Student: The target is a DUF1579 domain-containing protein from Bacteroidota.

Target sequence: MKILKTVVILTICYSYSWSQETKLSAFTPLIGKVWKAEGNWGDGSKFKQEIVFHFDLNNTIVIAESKGYTNKEQTEFGPRNHGIRRYNPEKQTIEFWEFDVFGGVTTGTVKSEDKNIIYTYAYGTSTVTDMWEYVDDNTYMFKVGDYQNGEWKQLYLETKFTAGNKKR

Starting minibinder: MSAEEAAELMREAGATPEERAELKEITIRFVQLRFGKGDLESIEKVKKRFEKEIRKLERRRLRRRGLNPPEDDD

Tutor: All the structures and binding effects here are computed predictions, not laboratory measurements.

Student: What does changing the binder's isoleucine 28 to methionine do?

Tutor: Ile28, in helix 2, rests against target Tyr156. The replacement ranks better and becomes the baseline. Methionine touches the same ring, and its flexibility may allow an easier fit.

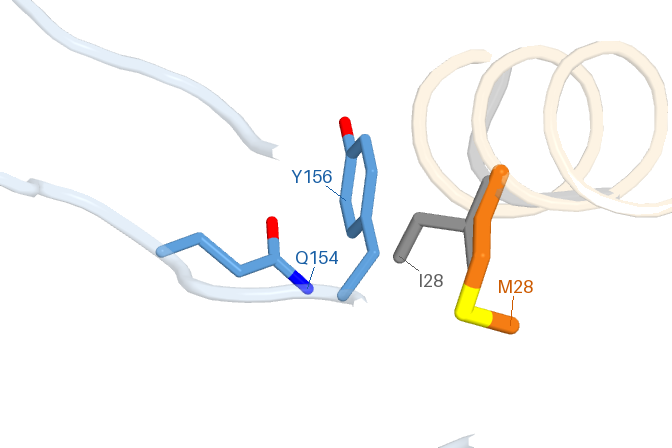
Isoleucine 28 to methionine, with the old side chain gray, the new one orange, and target Gln154 and Tyr156 blue. These views use one predicted model apiece and draw its polar contacts as dashes; only those that persist from model to model count as bonds in the text.

Student: And leucine 33 to glutamate?

Tutor: The backbone of Leu33, in helix 2, hydrogen-bonds to target Arg80. This is a predicted loss, so leucine stays. The binder shifts and glutamate only grazes Arg80, suggesting that an opposite charge nearby cannot replace that backbone bond.

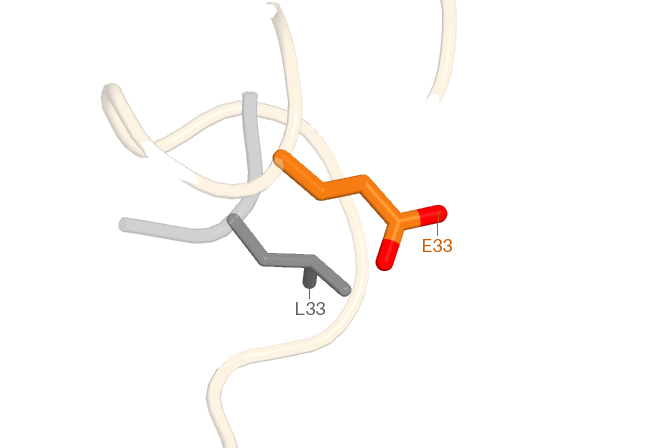
Leucine 33 to glutamate, with no target residue near enough to show.

Student: What about glycine 36 to tyrosine with aspartate 39 to tyrosine?

Tutor: Both sit in the loop after helix 2, where Gly36 skims the target and Asp39 meets target Lys72. The pair ranks far worse and is dropped. Tyr36 reaches target Trp41, Phe47, Gln49 and Asp130, and Tyr39 stays against Lys72, but binder Thr27 loses hydrogen bonds to the target backbone. The added bulk may unseat the helix, though neither replacement can be blamed alone.

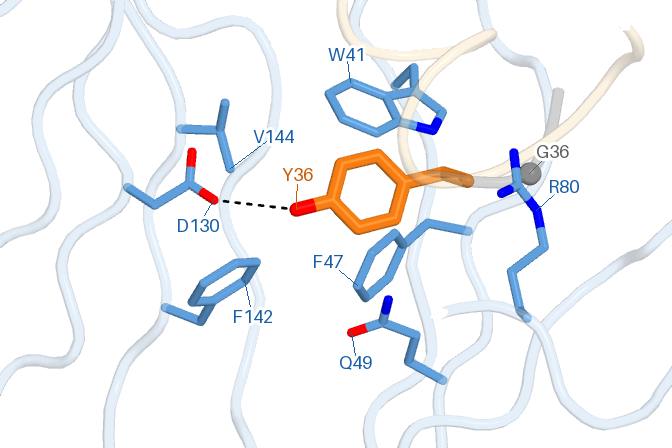
Glycine 36 to tyrosine, among target residues including Trp41, Phe47, Gln49 and Asp130.

Student: How does phenylalanine 35 to methionine fare?

Tutor: Phe35 ends helix 2, nestled among target Trp41, Phe47, Gln49, Asp130 and Phe142. The calculation strongly disfavors the replacement. Methionine still touches Trp41 and Phe142, but probably fills this aromatic pocket less well than a flat ring.

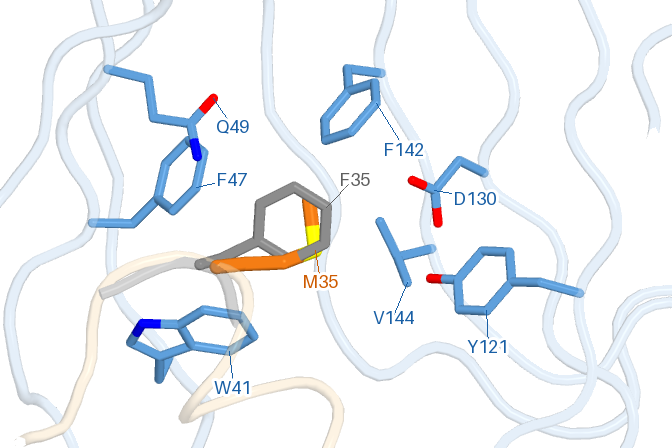
Phenylalanine 35 to methionine, near target Trp41, Phe47 and Phe142.

Student: And glutamine 32 to lysine?

Tutor: Gln32, in helix 2, lies against target Trp41. By the model, the variant is far less likely to bind. It has no reliable placement, so contacts cannot explain why; a positive charge may be unwelcome here.

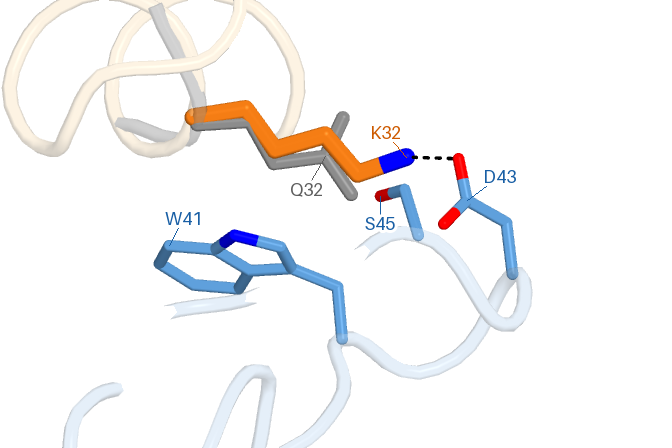
Glutamine 32 to lysine, beside target Trp41, Asp43 and Ser45.

Student: What happens with aspartate 39 to asparagine?

Tutor: Asp39 leans on target Lys72. The predicted loss is large, although asparagine keeps that contact. A negative charge near the lysine may matter, which would also fit the earlier round with tyrosine here.

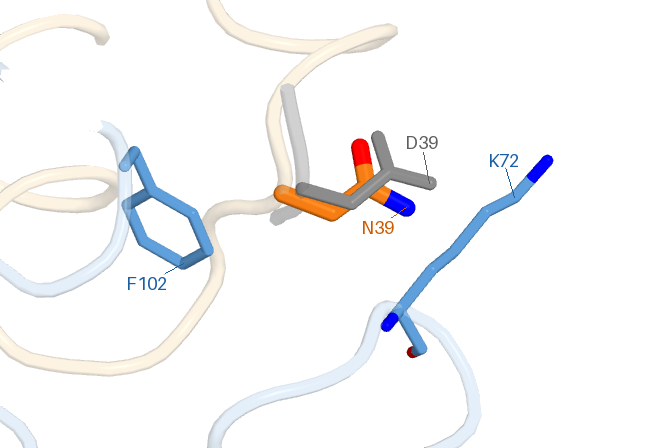
Aspartate 39 to asparagine, with target Lys72 and Phe102.

Student: What about arginine 34 to glutamine plus lysine 37 to tyrosine?

Tutor: Arg34, in helix 2, forms salt bridges with target Glu98 and Asp130, lies against Tyr121 and Tyr123, and hydrogen-bonds to Tyr121 and Arg80. The binder's loop residue Lys37 pairs with target Asp43 and Ser45. This round ranks far worse, with no dependable bound structure. Removing positive charges near acidic partners is a plausible cause, but the two effects cannot be separated.

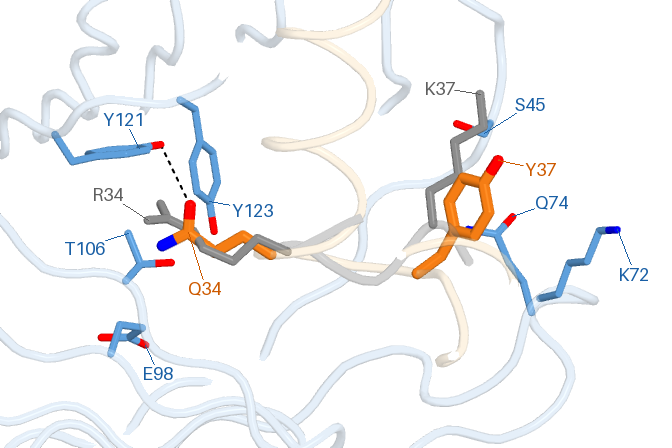
Arginine 34 to glutamine and lysine 37 to tyrosine, near target Ser45, Glu98, Tyr121 and Tyr123.

Student: And leucine 33 to aspartate?

Tutor: Leu33 has that backbone bond to target Arg80. Aspartate is predicted to bind far worse, and the binder's position becomes uncertain. Both acids lose here, perhaps because leucine better supports the helix that presents the bond.

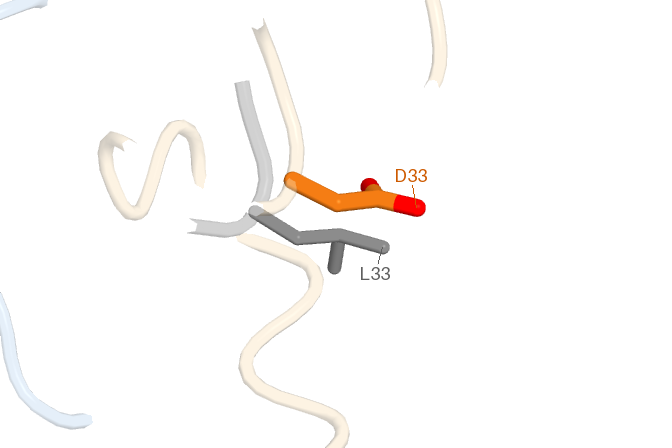
Leucine 33 to aspartate, with no target residue within drawing range.

Student: How about glycine 38 to phenylalanine with leucine 40 to asparagine?

Tutor: Gly38, in the loop, brushes target Asn71, Lys72 and Phe102, while the binder's Leu40, in helix 3, sits against Phe102. The pair is heavily disfavored by the calculation. Phe38 lies along target Tyr69 through Lys72, but Asn40 finds no lasting partner. Lost hydrophobic contact, a stiffer loop or both could be responsible.

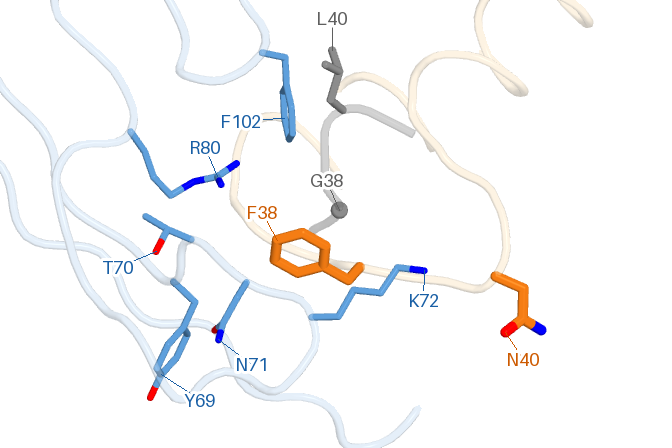
Glycine 38 to phenylalanine and leucine 40 to asparagine, near target Tyr69, Lys72 and Phe102.

Student: What does phenylalanine 50 to tyrosine do?

Tutor: Phe50, in helix 3, covers target Gly124 and Thr125. The ranking is about the same, so the baseline stands. Tyrosine touches only Gly124, and its hydroxyl seems to add nothing useful.

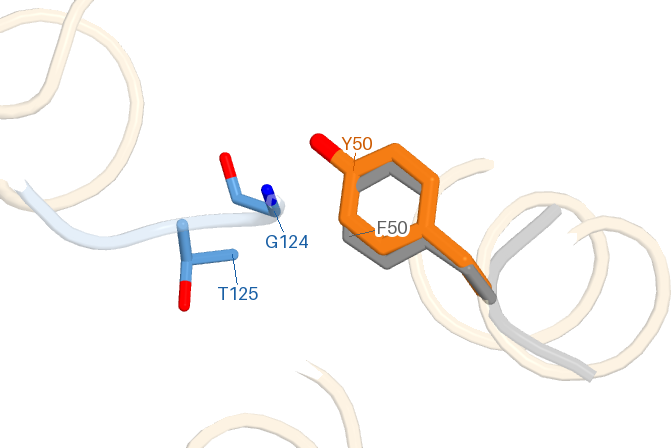
Phenylalanine 50 to tyrosine, beside target Gly124 and Thr125.

Student: And phenylalanine 30 to leucine with isoleucine 43 to phenylalanine?

Tutor: Phe30, in helix 2, touches target Tyr123 and Gly124; Ile43, in helix 3, touches target Phe102. Together the replacements give a predicted gain, and both enter the baseline. Leu30 keeps Tyr123, Phe43 keeps Phe102, and binder Thr27 trades a hydrogen bond to target Tyr123 for one to Thr125. Moving the ring between helices may improve the fit, though neither replacement can be credited alone.

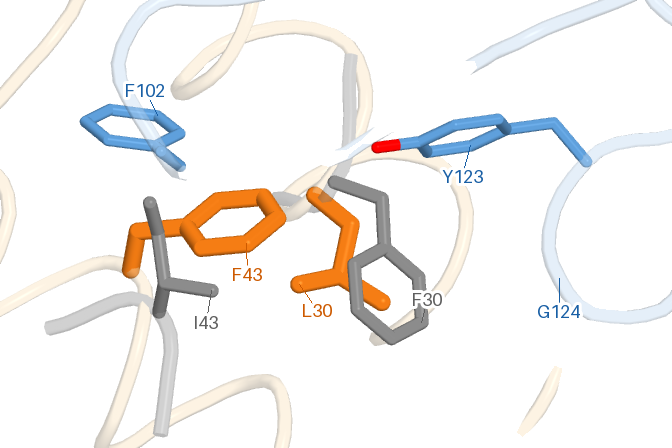
Phenylalanine 30 to leucine and isoleucine 43 to phenylalanine, with target Phe102, Tyr123 and Gly124.

Student: What about arginine 34 to methionine?

Tutor: In this baseline, Arg34 lies against target Tyr121 and Tyr123, hydrogen-bonding to Tyr121 and, through its backbone, Arg80. Methionine ranks far worse and yields no trustworthy complex. A long nonpolar chain apparently cannot stand in for arginine's charged, hydrogen-bonding tip.

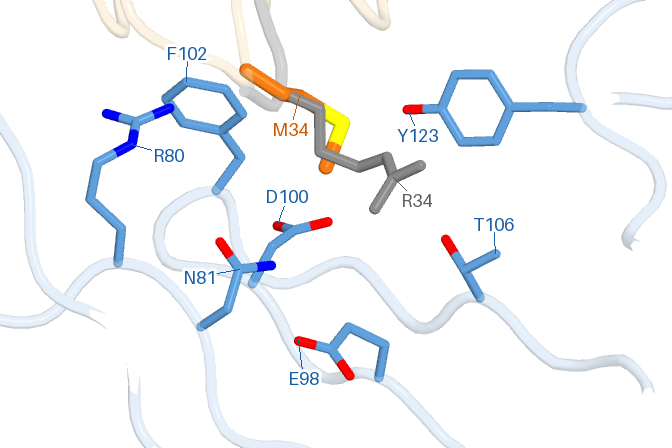
Arginine 34 to methionine, overlaid on the earlier design's pose near target Arg80, Glu98, Asp100 and Tyr123.

Student: And arginine 34 to glutamate?

Tutor: Arg34 starts with the same tyrosine and backbone contacts. The model finds this variant much less likely to bind and cannot place it reliably. Nearby target acids might repel glutamate, but methionine's loss suggests that arginine itself matters.

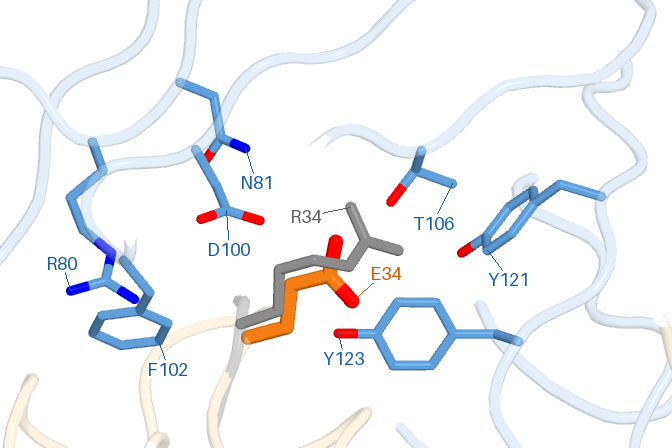
Arginine 34 to glutamate, overlaid on the earlier design's pose near target Asp100, Tyr121 and Tyr123.

Student: How does glycine 36 to glutamate fare?

Tutor: Gly36 now just grazes target Trp41 and Arg80. The result is a large predicted loss, without a settled binding position. Taken with the tyrosine round, it hints that this loop needs glycine's small size or backbone freedom.

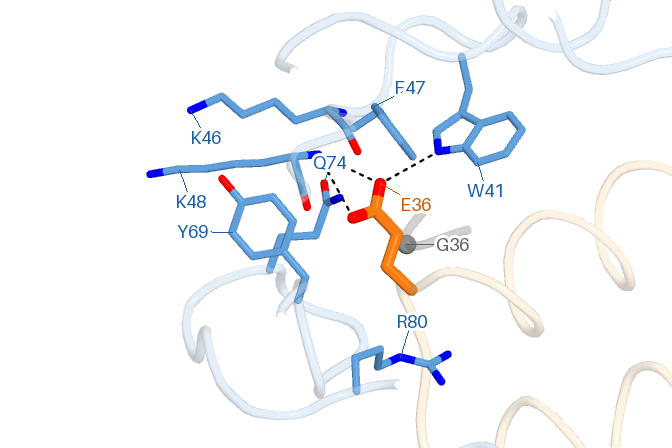
Glycine 36 to glutamate, near target Trp41, Phe47, Tyr69 and Arg80.

Student: What about methionine 1 to valine?

Tutor: Met1, at the binder's tip, scarcely reaches target Ala122 and Gly124. The ranking is essentially unchanged, and methionine stays. Valine is just as peripheral, which probably explains it.

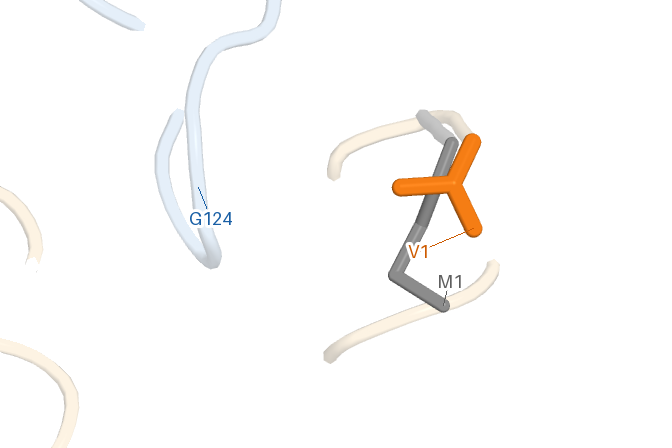
Methionine 1 to valine, near target Gly124.

Student: And serine 42 to glutamine?

Tutor: Ser42, in helix 3, has no consistent target contact. The calculation favors glutamine, which joins the baseline. It reaches target Lys72, so its extra length probably extends the interface.

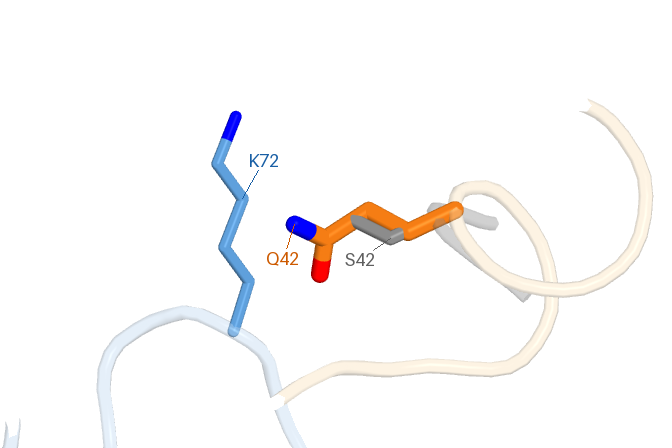
Serine 42 to glutamine, beside target Lys72.

Student: Which design is best overall?

Tutor: The one combining isoleucine 28 to methionine, phenylalanine 30 to leucine, serine 42 to glutamine and isoleucine 43 to phenylalanine. It ranks far better than the start, and its interface is confidently predicted.

Final sequence: MSAEEAAELMREAGATPEERAELKEITMRLVQLRFGKGDLEQFEKVKKRFEKEIRKLERRRLRRRGLNPPEDDD

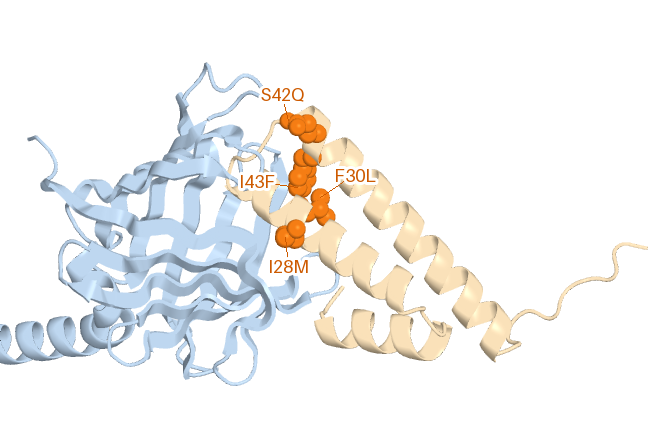
The final complex, with the target pale blue, the binder pale orange and the replaced side chains as orange spheres.

Student: So what does this target want from a binder?

Tutor: The predictions favor a central helix carrying Arg34 against target Tyr121 and Tyr123, and an aromatic Phe35 in the pocket formed around target Trp41 and Phe142. On that helix they also favor neutral Gln32 beside target Trp41, Leu33 with its backbone bond to target Arg80, and flexible, nonpolar Met28 on target Tyr156.

They further prefer acidic Asp39 and the longer Gln42 near target Asn71 and Lys72, and the hydrophobic pair Leu30 and Phe43 against target Tyr123 and Phe102. Binder Lys37, Gly38 and Leu40 seem worth keeping, though each is changed only alongside another residue, while positions 1 and 50 tolerate the conservative replacements tried. The predictions argue against acids at binder positions 33, 34 and 36, lysine at 32, and probably bulky rings in place of the loop glycines, even when those rings add contacts.